Biochemist: The site on this SnoaL-like domain-containing protein mixes greasy side chains with polar groups and strand backbone. How does a minibinder cover the first while satisfying the rest?

The target sequence: MKKSIFLLVLSISGMCGSFAQKKENGTVYIDHPAINMVAEFIKASVSGEEAKIASFLTDDFKSYNGTSTVFNDKGTAKAAFVKNTMRYPKELDYFSIETLPGAYADAVEYKKDNKDGEVWVQDWSLLKGVHKATGVKMNSATHRLYKLTKDYKIKTIINYSNAVILNEVGSSFANRTNGKIYNHHENINTIRKSMYAFEKADIDKALSFFSDDATFSDINMEAGKSLSKTEIKVVWKKFLDDYEIQSIDMVGYPDYLEYEMDNGREVLSWWKYNLIRKSDKKTLVIPMHFSDSFDADGKITAEMAYFSDSLMAKNK

The starting 65-residue binder: SSLKITLTDEELKEYFRLSRALGQLIINGGSPREFRRVLEEARRISPKIFRLYMSNPYFRRFVEQ

Predicted starting complex, target first:
């Protein structure tokens, strides 16, 4: 219980006045039987062995949310805790609880006012799995405090975790909208105007639809890299020096998306480039996918291209 | 059997407070700079607490020797 740690701190004043020195009250161990008992409890929890999980806990067991601001937090009793613990192996595929790489658990034995022989264990772990019903991937770091009796039964667990991933699980049970999807829009028109200008080798017109500070990237670049408008013009000129465009054919139909949450404006479009490579006259068909971001004025501010570099590989 | 360190009441309070702070950084994806700041605070508060954290490879990597 967090009370035992806080109460100990609050009660130290009288002894300090009698001595000129700091008074030792406890020992921290990195190797201790209590750590091993917590590890076995975690193993049972991962295996979903309900009776074994319960056998590690005292009858008066309580667990607490360590970040709770509830004024009078009564905690979770043994039966409810065991039921909640059993949900993880039941509801997660690939469920594991792993120690953080390189981390150790430790144990704290208090010397003073510890006639019950209680030991605290703290640990650092990752809860992993894929939620069966929603597909949400869990990779959640946790920090726990365990209070054990002298007989190495767990009397208290204080759990610290980030609830954000659990919010995603909860949200995934319901449909909700995040804006509008258009099958006809001026921003789709802009993409077609730019693409068909490029089809005609009119690079200046194709680029005229982009803002001056527009960025260009593709899936084959190092992550986080992009080109400026000036740089992409050089790349497009080189492409047109090396390839003759027979046609650029739309595949399916573009979508324009207006996102509500962050006011994102995106056109998604799919194309087939029918090319002749000038060096050897080889005919190439290159599938292309573009994601184009727009500002409120209808200018393209970013373009991400998806295509296979290997299909573009040089002859000889 | 390898490392054990005896702490005062005040040091134990600080050890759990600092461990909770490190736990929050782990849980929320804190930066190496944020980890280093907490570990340097531990060094200023207690060489014994700092030694406990430096015995842990996970935390040691955030502090240059």
């Amino acid at each position: 219980m967090k009370k035992s740690i806080f109460l100990l701190v609050l009660s130290i004043s009288g002894m300090c006045g009698s001595f000129a020195q700091k008074k030792e009250n406890g020992t921290v161990y990195i190797d201790h039987p209590a750590i091993n008992m917590v590890a076995e409890f975690i193993k049972a929890s991962v295996s979903g062995e309900e009776a074994k999980i319960a056998s590690f806990l005292t009858d008066d067991f309580k667990s607490y949310n360590g970040t709770s601001t509830v004024f009078n937090d009564k905690g979770t009793a043994k039966a409810a805790f065991v039921k909640n613990t059993m949900r993880y192996p039941k509801e997660l595929d690939y469920f594991s609880i792993e120690t953080l790489p390189g981390a150790y658990a430790d144990a704290v034995e208090y010397k003073k006012d510890n006639k019950d022989g209680e030991v605290w264990v703290q640990d650092w772990s990752l809860l992993k799995g894929v939620h069966k019903a929603t597909g949400v991937k869990m990779n959640s770091a946790t920090h726990r405090l365990y209070k054990l009796t002298k007989d190495y039964k767990i009397k208290t667990i204080i759990n610290y975790s980030n609830a954000v991933i659990l919010n995603e699980v909860g949200s995934s049970f319901a449909n909700r909208t995040n804006g509008k999807i258009y099958n006809h829009h001026e921003n789709i028109n802009t993409i077609r105007k730019s693409m068909y200008a490029f089809e005609k080798a009119d690079i200046d017109k194709a680029l005229s639809f982009f803002s001056d500070d527009a960025t260009f990237s593709d899936i084959n670049m190092e992550a986080g890299k992009s080109l400026s408008k000036t740089e992409i013009k050089v790349v497009w000129k080189k492409f047109l020096d090396d390839y003759e465009i027979q046609s650029i054919d739309m595949v399916g139909y573009p979508d324009y998306l207006e996102y509500e949450m962050d006011n994102g404006r995106e056109v998604l479009s799919w194309w087939k480039y029918n090319l002749i490579r000038k060096s050897d006259k080889k005919t190439l068909v290159i599938p292309m996918h573009f994601s184009d971001s727009f500002d409120a004025d209808g200018k393209i501010t970013a373009e991400m291209a998806y295509f296979s570099d290997s299909l573009m590989a040089k002859n000889k | 059997s390898s490392l054990k360190i005896t702490l005062t009441d005040e040091e134990l309070k600080e050890y759990f407070r600092l461990s909770r702070a490190l736990g929050q950084l782990i849980i929320n994806g804190g930066s190496p700079r944020e980890f280093r700041r907490v570990l340097e605070e531990a060094r200023r508060i207690s060489p014994k607490i700092f030694r406990l954290y430096m015995s842990n490879p996970y935390f040691r990597r955030f502090v240059e020797q």

Structural biologist: All structures and binding effects here are computed predictions, not experimental findings. The binder's strand pairs with the target's backbone along N25 to V28. Its first helix crosses target strands bearing V108, Q122 and Y160, and its fourth meets the target loop from L100 to Y104.

Biochemist: Where does the binder variant F16→L stand against the starting design?

Structural biologist: Far behind in predicted binding. In helix 1, phenylalanine rests against target V108 and L145, whereas leucine only grazes target Y110. Binder L7 also loses its packing with target V28. Leucine seems too small to fill this hydrophobic patch.

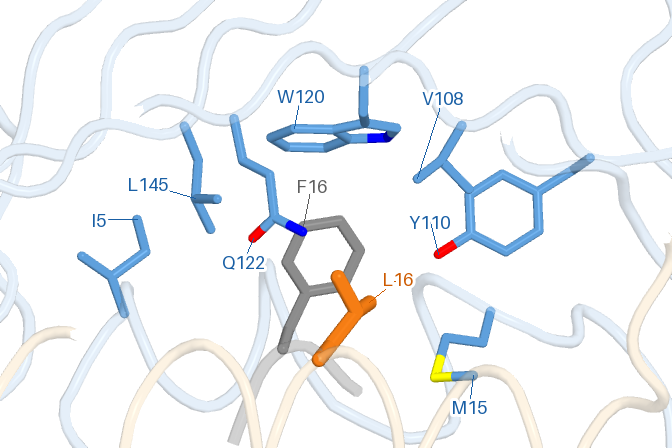
F16→L, with the old side chain gray, the new one orange and target residues, including V108, Y110 and L145, blue. Dashes in these pictures mark polar contacts in a single prediction; the text follows the consensus of the predictions, so the two can differ.

Biochemist: What do L22→G and L52→F together do to binding?

Structural biologist: They are predicted to weaken it. In helix 3, F52 keeps leucine's contact with target V28 and adds I30, while position 22 has no lasting target contact either way. Glycine might destabilize helix 1, but the two effects cannot be separated.

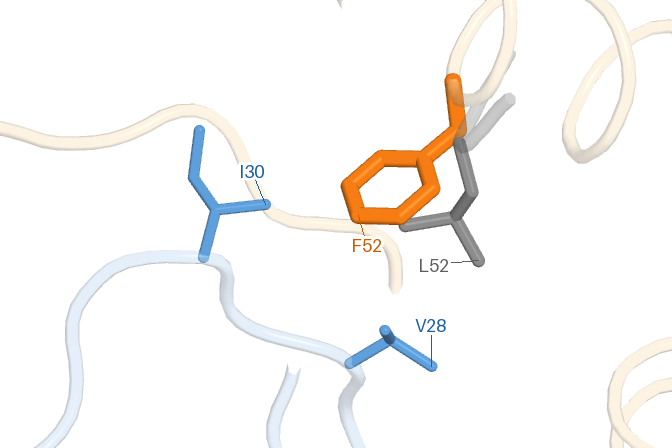
L52→F beside target V28 and I30.

Biochemist: Does the variant with Y15→N and N28→Y retain less affinity than the start?

Structural biologist: Yes, far less is expected. Originally, binder Y15 touches target V28 and hydrogen-bonds to D106 and Q122, while binder N28 bonds to target N162. The variant cannot be placed reliably, so its contacts are unknown, and either helix 1 edit could be responsible.

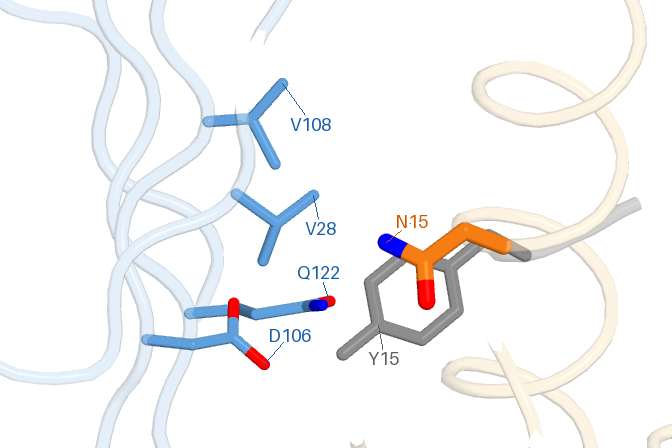
Y15→N with target V28, D106, V108 and Q122.

Biochemist: If L12→K were built, would it beat the starting design?

Structural biologist: Probably not; it is predicted to fall far short. L12, in helix 1, lies against target N25 and Y110. With lysine, no dependable binding arrangement emerges, perhaps because a charge is costly to bury there.

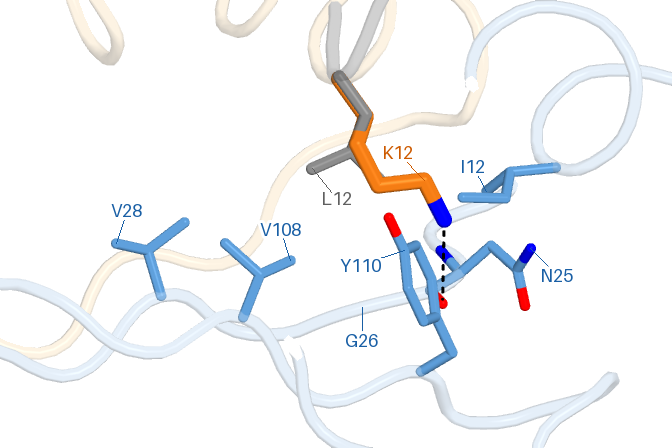
L12→K near target N25, V108 and Y110.

Biochemist: Where does Y15→R stand?

Structural biologist: Behind the start, by prediction. Arginine keeps contact with target V28, reaches V108 and forms a salt bridge with D106. However, tyrosine's hydrogen bond to target Q122 goes, and binder F16 loses target V108. Pairing charges apparently does not make up for the ring's fit.

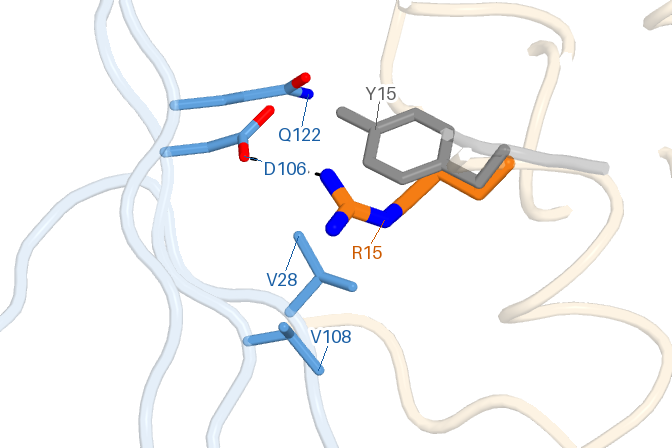
Y15→R among target V28, D106, V108 and Q122.

Biochemist: How do L3→I and T6→L affect binding?

Structural biologist: They sharply weaken modelled binding. Loop position 3 keeps its backbone bond and packing with target I30. On the strand, L6 touches target E24 and T27 but lacks threonine's hydrogen bond to T27; binder Y15 also loses its bond to target Q122. The missing threonine hydroxyl is a plausible cause, though that edit is never tested alone.

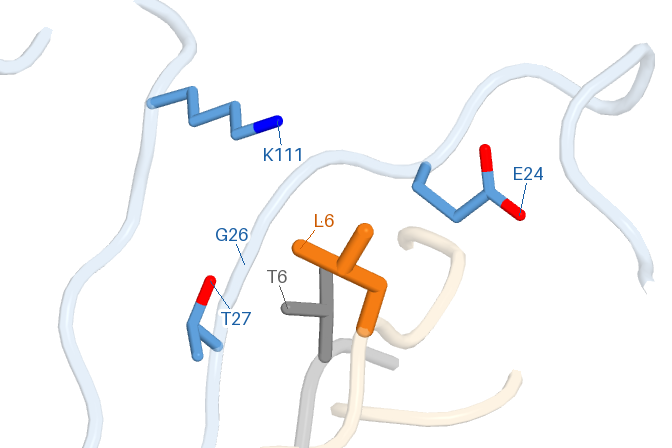
T6→L beside target E24 and T27.

Biochemist: Does the variant with E34→D and F59→W retain less affinity?

Structural biologist: No, it is predicted to hold more, and both edits carry forward in the best design so far. Position 34, in helix 2, makes no persistent target contact. In helix 4, tryptophan meets target W124 as phenylalanine does. Binder I27 gains target A141, while binder Y15 and N28 lose their bonds to target Q122 and N162. The larger ring may pack better, but neither edit can claim the credit.

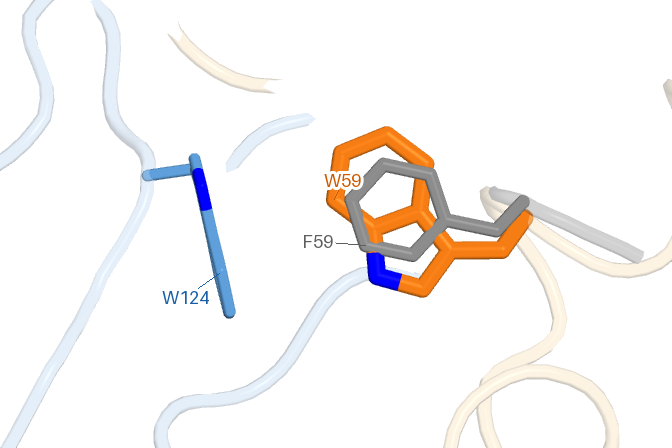
F59→W against target W124.

Biochemist: Would a variant with L7→V and F16→I beat that design?

Structural biologist: Probably not; its computed binding is far poorer, with no trustworthy placement. Before the edits, binder L7 packs against target V28, and binder F16 against target V108, Y110, Q122 and L145. Both replacements are smaller and branch near the backbone, so they may leave gaps.

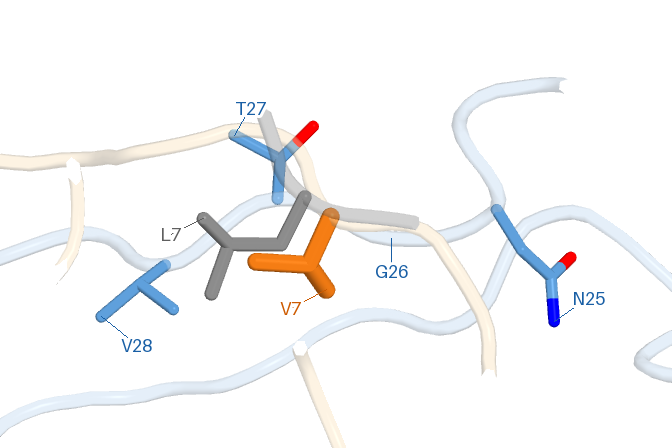
L7→V, with the variant laid onto the earlier design's pose, near target N25, G26, T27 and V28.

Biochemist: Where does S2→G with R61→S stand against the best design so far?

Structural biologist: About level in predicted binding, so neither is kept. In the opening loop, glycine brushes target D31, where serine has no stable contact. In helix 4, S61 gives up arginine's glancing touch on target P101. Both positions look peripheral.

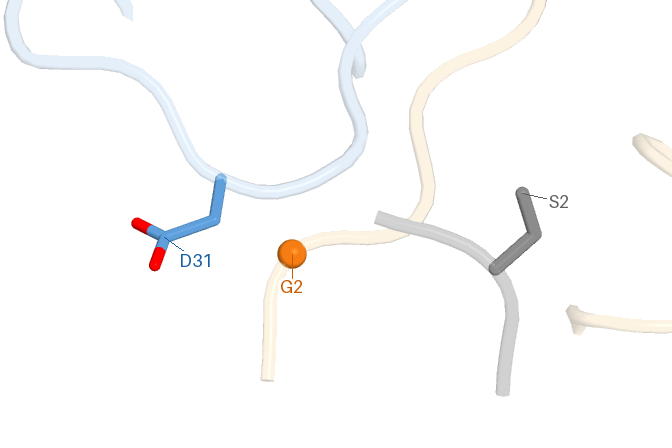
S2→G near target D31, with the old binder laid onto the new pose.

Biochemist: What does L7→F do to binding?

Structural biologist: It weakens predicted binding. This strand residue keeps its backbone bonds to target N25 and G26 and its packing with V28. Binder Y15 and Y58 even gain hydrogen bonds, so the contacts do not explain the decline.

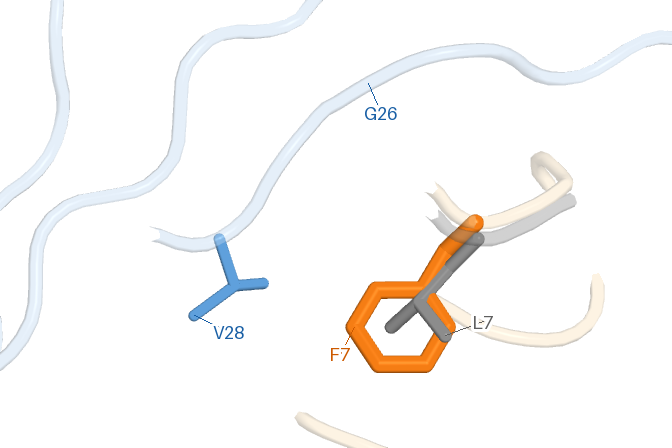
L7→F beside target G26 and V28, with the old binder laid onto the new pose.

Biochemist: Does the variant with I27→H and S55→V retain less affinity?

Structural biologist: Yes, much less in the model. In helix 1, histidine hydrogen-bonds to the backbone of target S161 and N162 but gives up isoleucine's packing with A141 and Y160. In helix 3, valine loses serine's hydrogen bonds to target Y104 and only skims it and I30. Either loss could matter.

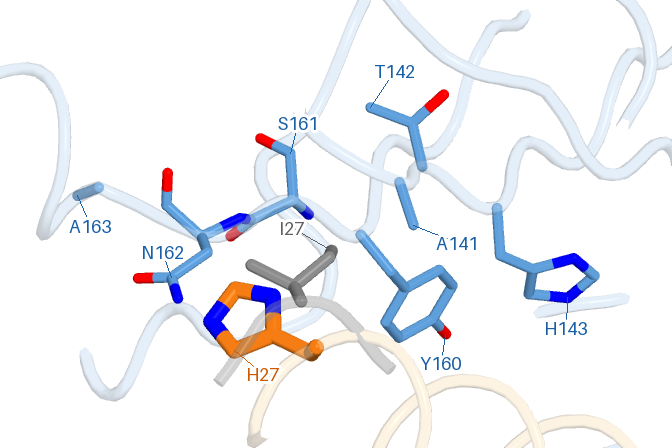
I27→H near target A141, Y160, S161 and N162.

Biochemist: If built, would L7→N with P57→Q outdo the best design so far?

Structural biologist: Probably not; it is expected to bind far more weakly. N7 preserves the backbone pairing but loses target V28. In helix 4, Q57 trades proline's packing against target Y104 for a backbone bond to G102. Hydrogen bonds seem a poor substitute for these nonpolar contacts, though the edits' shares are unknown.

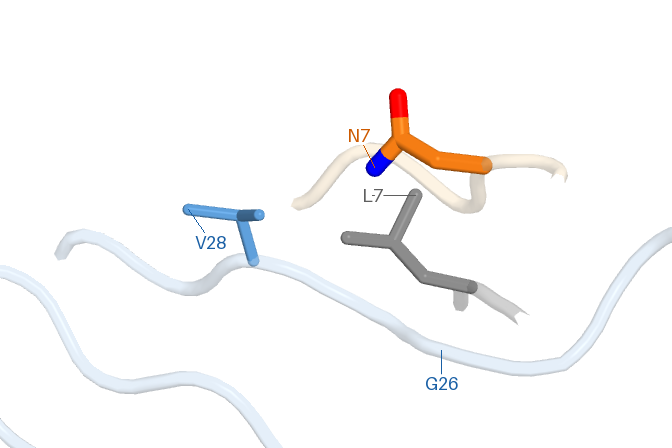
L7→N beside target G26 and V28.

Biochemist: How does S31→T compare?

Structural biologist: Roughly level in computed binding, and it is not carried forward. Neither residue engages the target steadily from this loop, so the extra methyl group probably has little to act on.

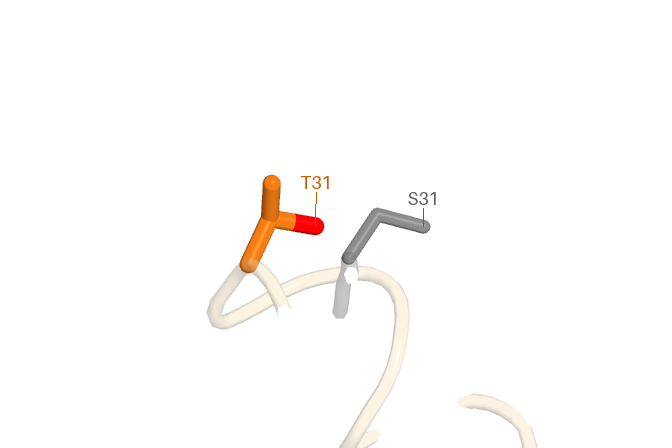
S31→T, with no target residue close enough to draw.

Biochemist: What do F16→L and K48→M do together?

Structural biologist: They greatly weaken predicted binding. Leucine loses target V108 and L145 and merely grazes Y110 and Q122. In helix 3, methionine removes lysine's salt bridge to target E24. F16→L alone is very damaging in the starting design, so it may suffice here; the salt bridge's worth remains uncertain.

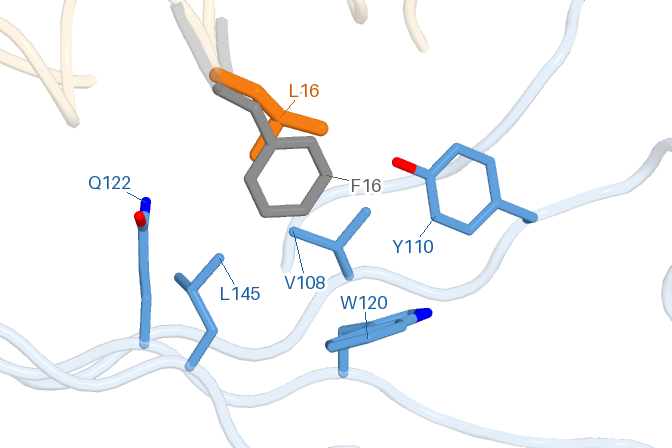
F16→L among target V108, Y110, Q122 and L145.

Biochemist: Does K4→Y retain less affinity than the best design so far?

Structural biologist: Yes, the prediction is that it retains less. From the binder's strand, lysine lies across target T27 and Y29, while tyrosine touches only Y29. A long, flexible side chain may span that surface better than a rigid ring.

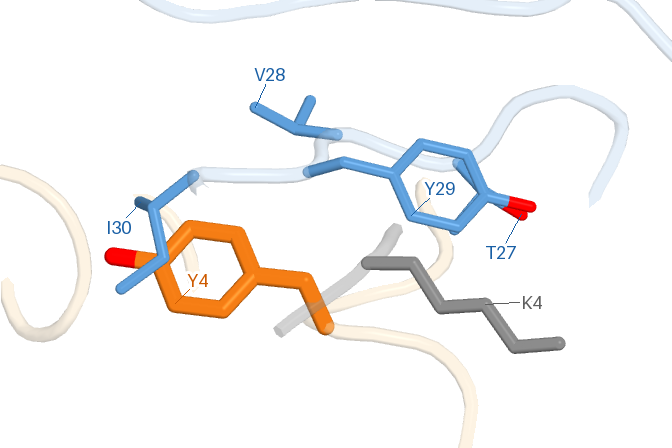
K4→Y beside target T27 and Y29.

Biochemist: Would a variant built with D9→S and Y58→L come out ahead?

Structural biologist: Probably not; its modelled binding falls short. In helix 1, serine keeps aspartate's hydrogen bond to target N25 but not its packing. In helix 4, leucine keeps target A103 but exchanges L100 and P101 for W124, which binder I26 no longer touches. Reduced coverage at either site could explain it.

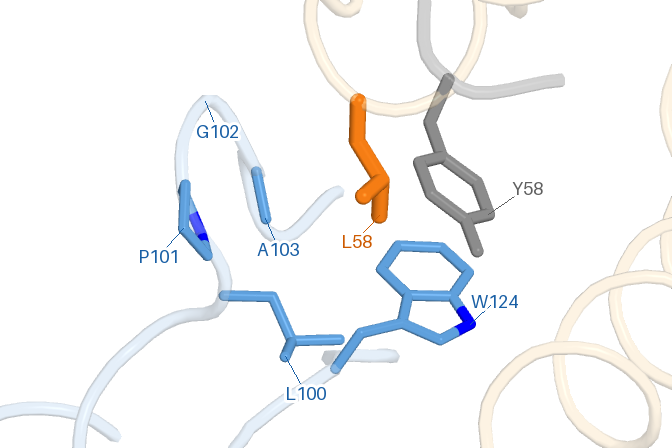
Y58→L near target L100, P101, A103 and W124.

Biochemist: Where does I26→P stand against the best design so far?

Structural biologist: Ahead in predicted binding, so it is kept. Near the end of helix 1, proline retains target A141 but loses isoleucine's contacts with L100 and W124, while binder I27 gains target T142. Proline restricts the backbone and may settle the helix end favorably, but the contacts alone do not explain the gain.

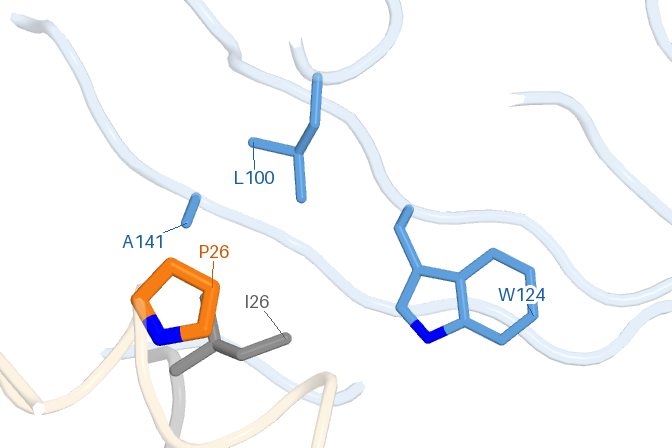
I26→P near target L100, W124 and A141.

Biochemist: Which design is best overall?

Structural biologist: The one carrying I26→P, E34→D and F59→W. It is predicted to bind far better than the start, with a confidently modelled interface.

Its sequence: SSLKITLTDEELKEYFRLSRALGQLPINGGSPRDFRRVLEEARRISPKIFRLYMSNPYWRRFVEQ

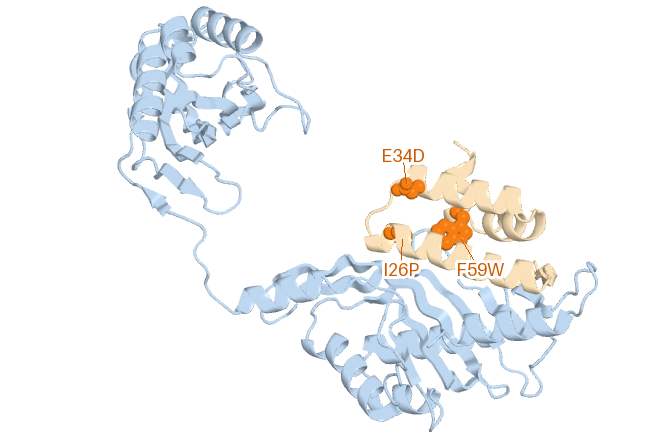
The final complex, with the target pale blue, the binder pale orange and the side chains changed by I26→P, E34→D and F59→W as orange spheres.

Biochemist: So what does this target want from a binder?

Structural biologist: The predictions favor a paired strand with well-fitted side chains: flexible K4 over target T27 and Y29, hydroxyl-bearing T6 by target T27, and L7 against target V28. In helix 1, they favor nonpolar L12 against target Y110, aromatic Y15 bonding to target D106, and the F16 ring over target V108 and L145. Binder P26 is favored beside target A141.

Support for the rest comes only from paired edits: aliphatic I27 against target Y160, small polar S55 by target Y104, aromatic Y58 over the target loop, and W59 against target W124.

The predictions argue against shrinking binder F16, putting a positive charge at positions 12 or 15, or adding rings at 4 or 7. They also discourage giving up snug nonpolar packing merely to gain a hydrogen bond or salt bridge.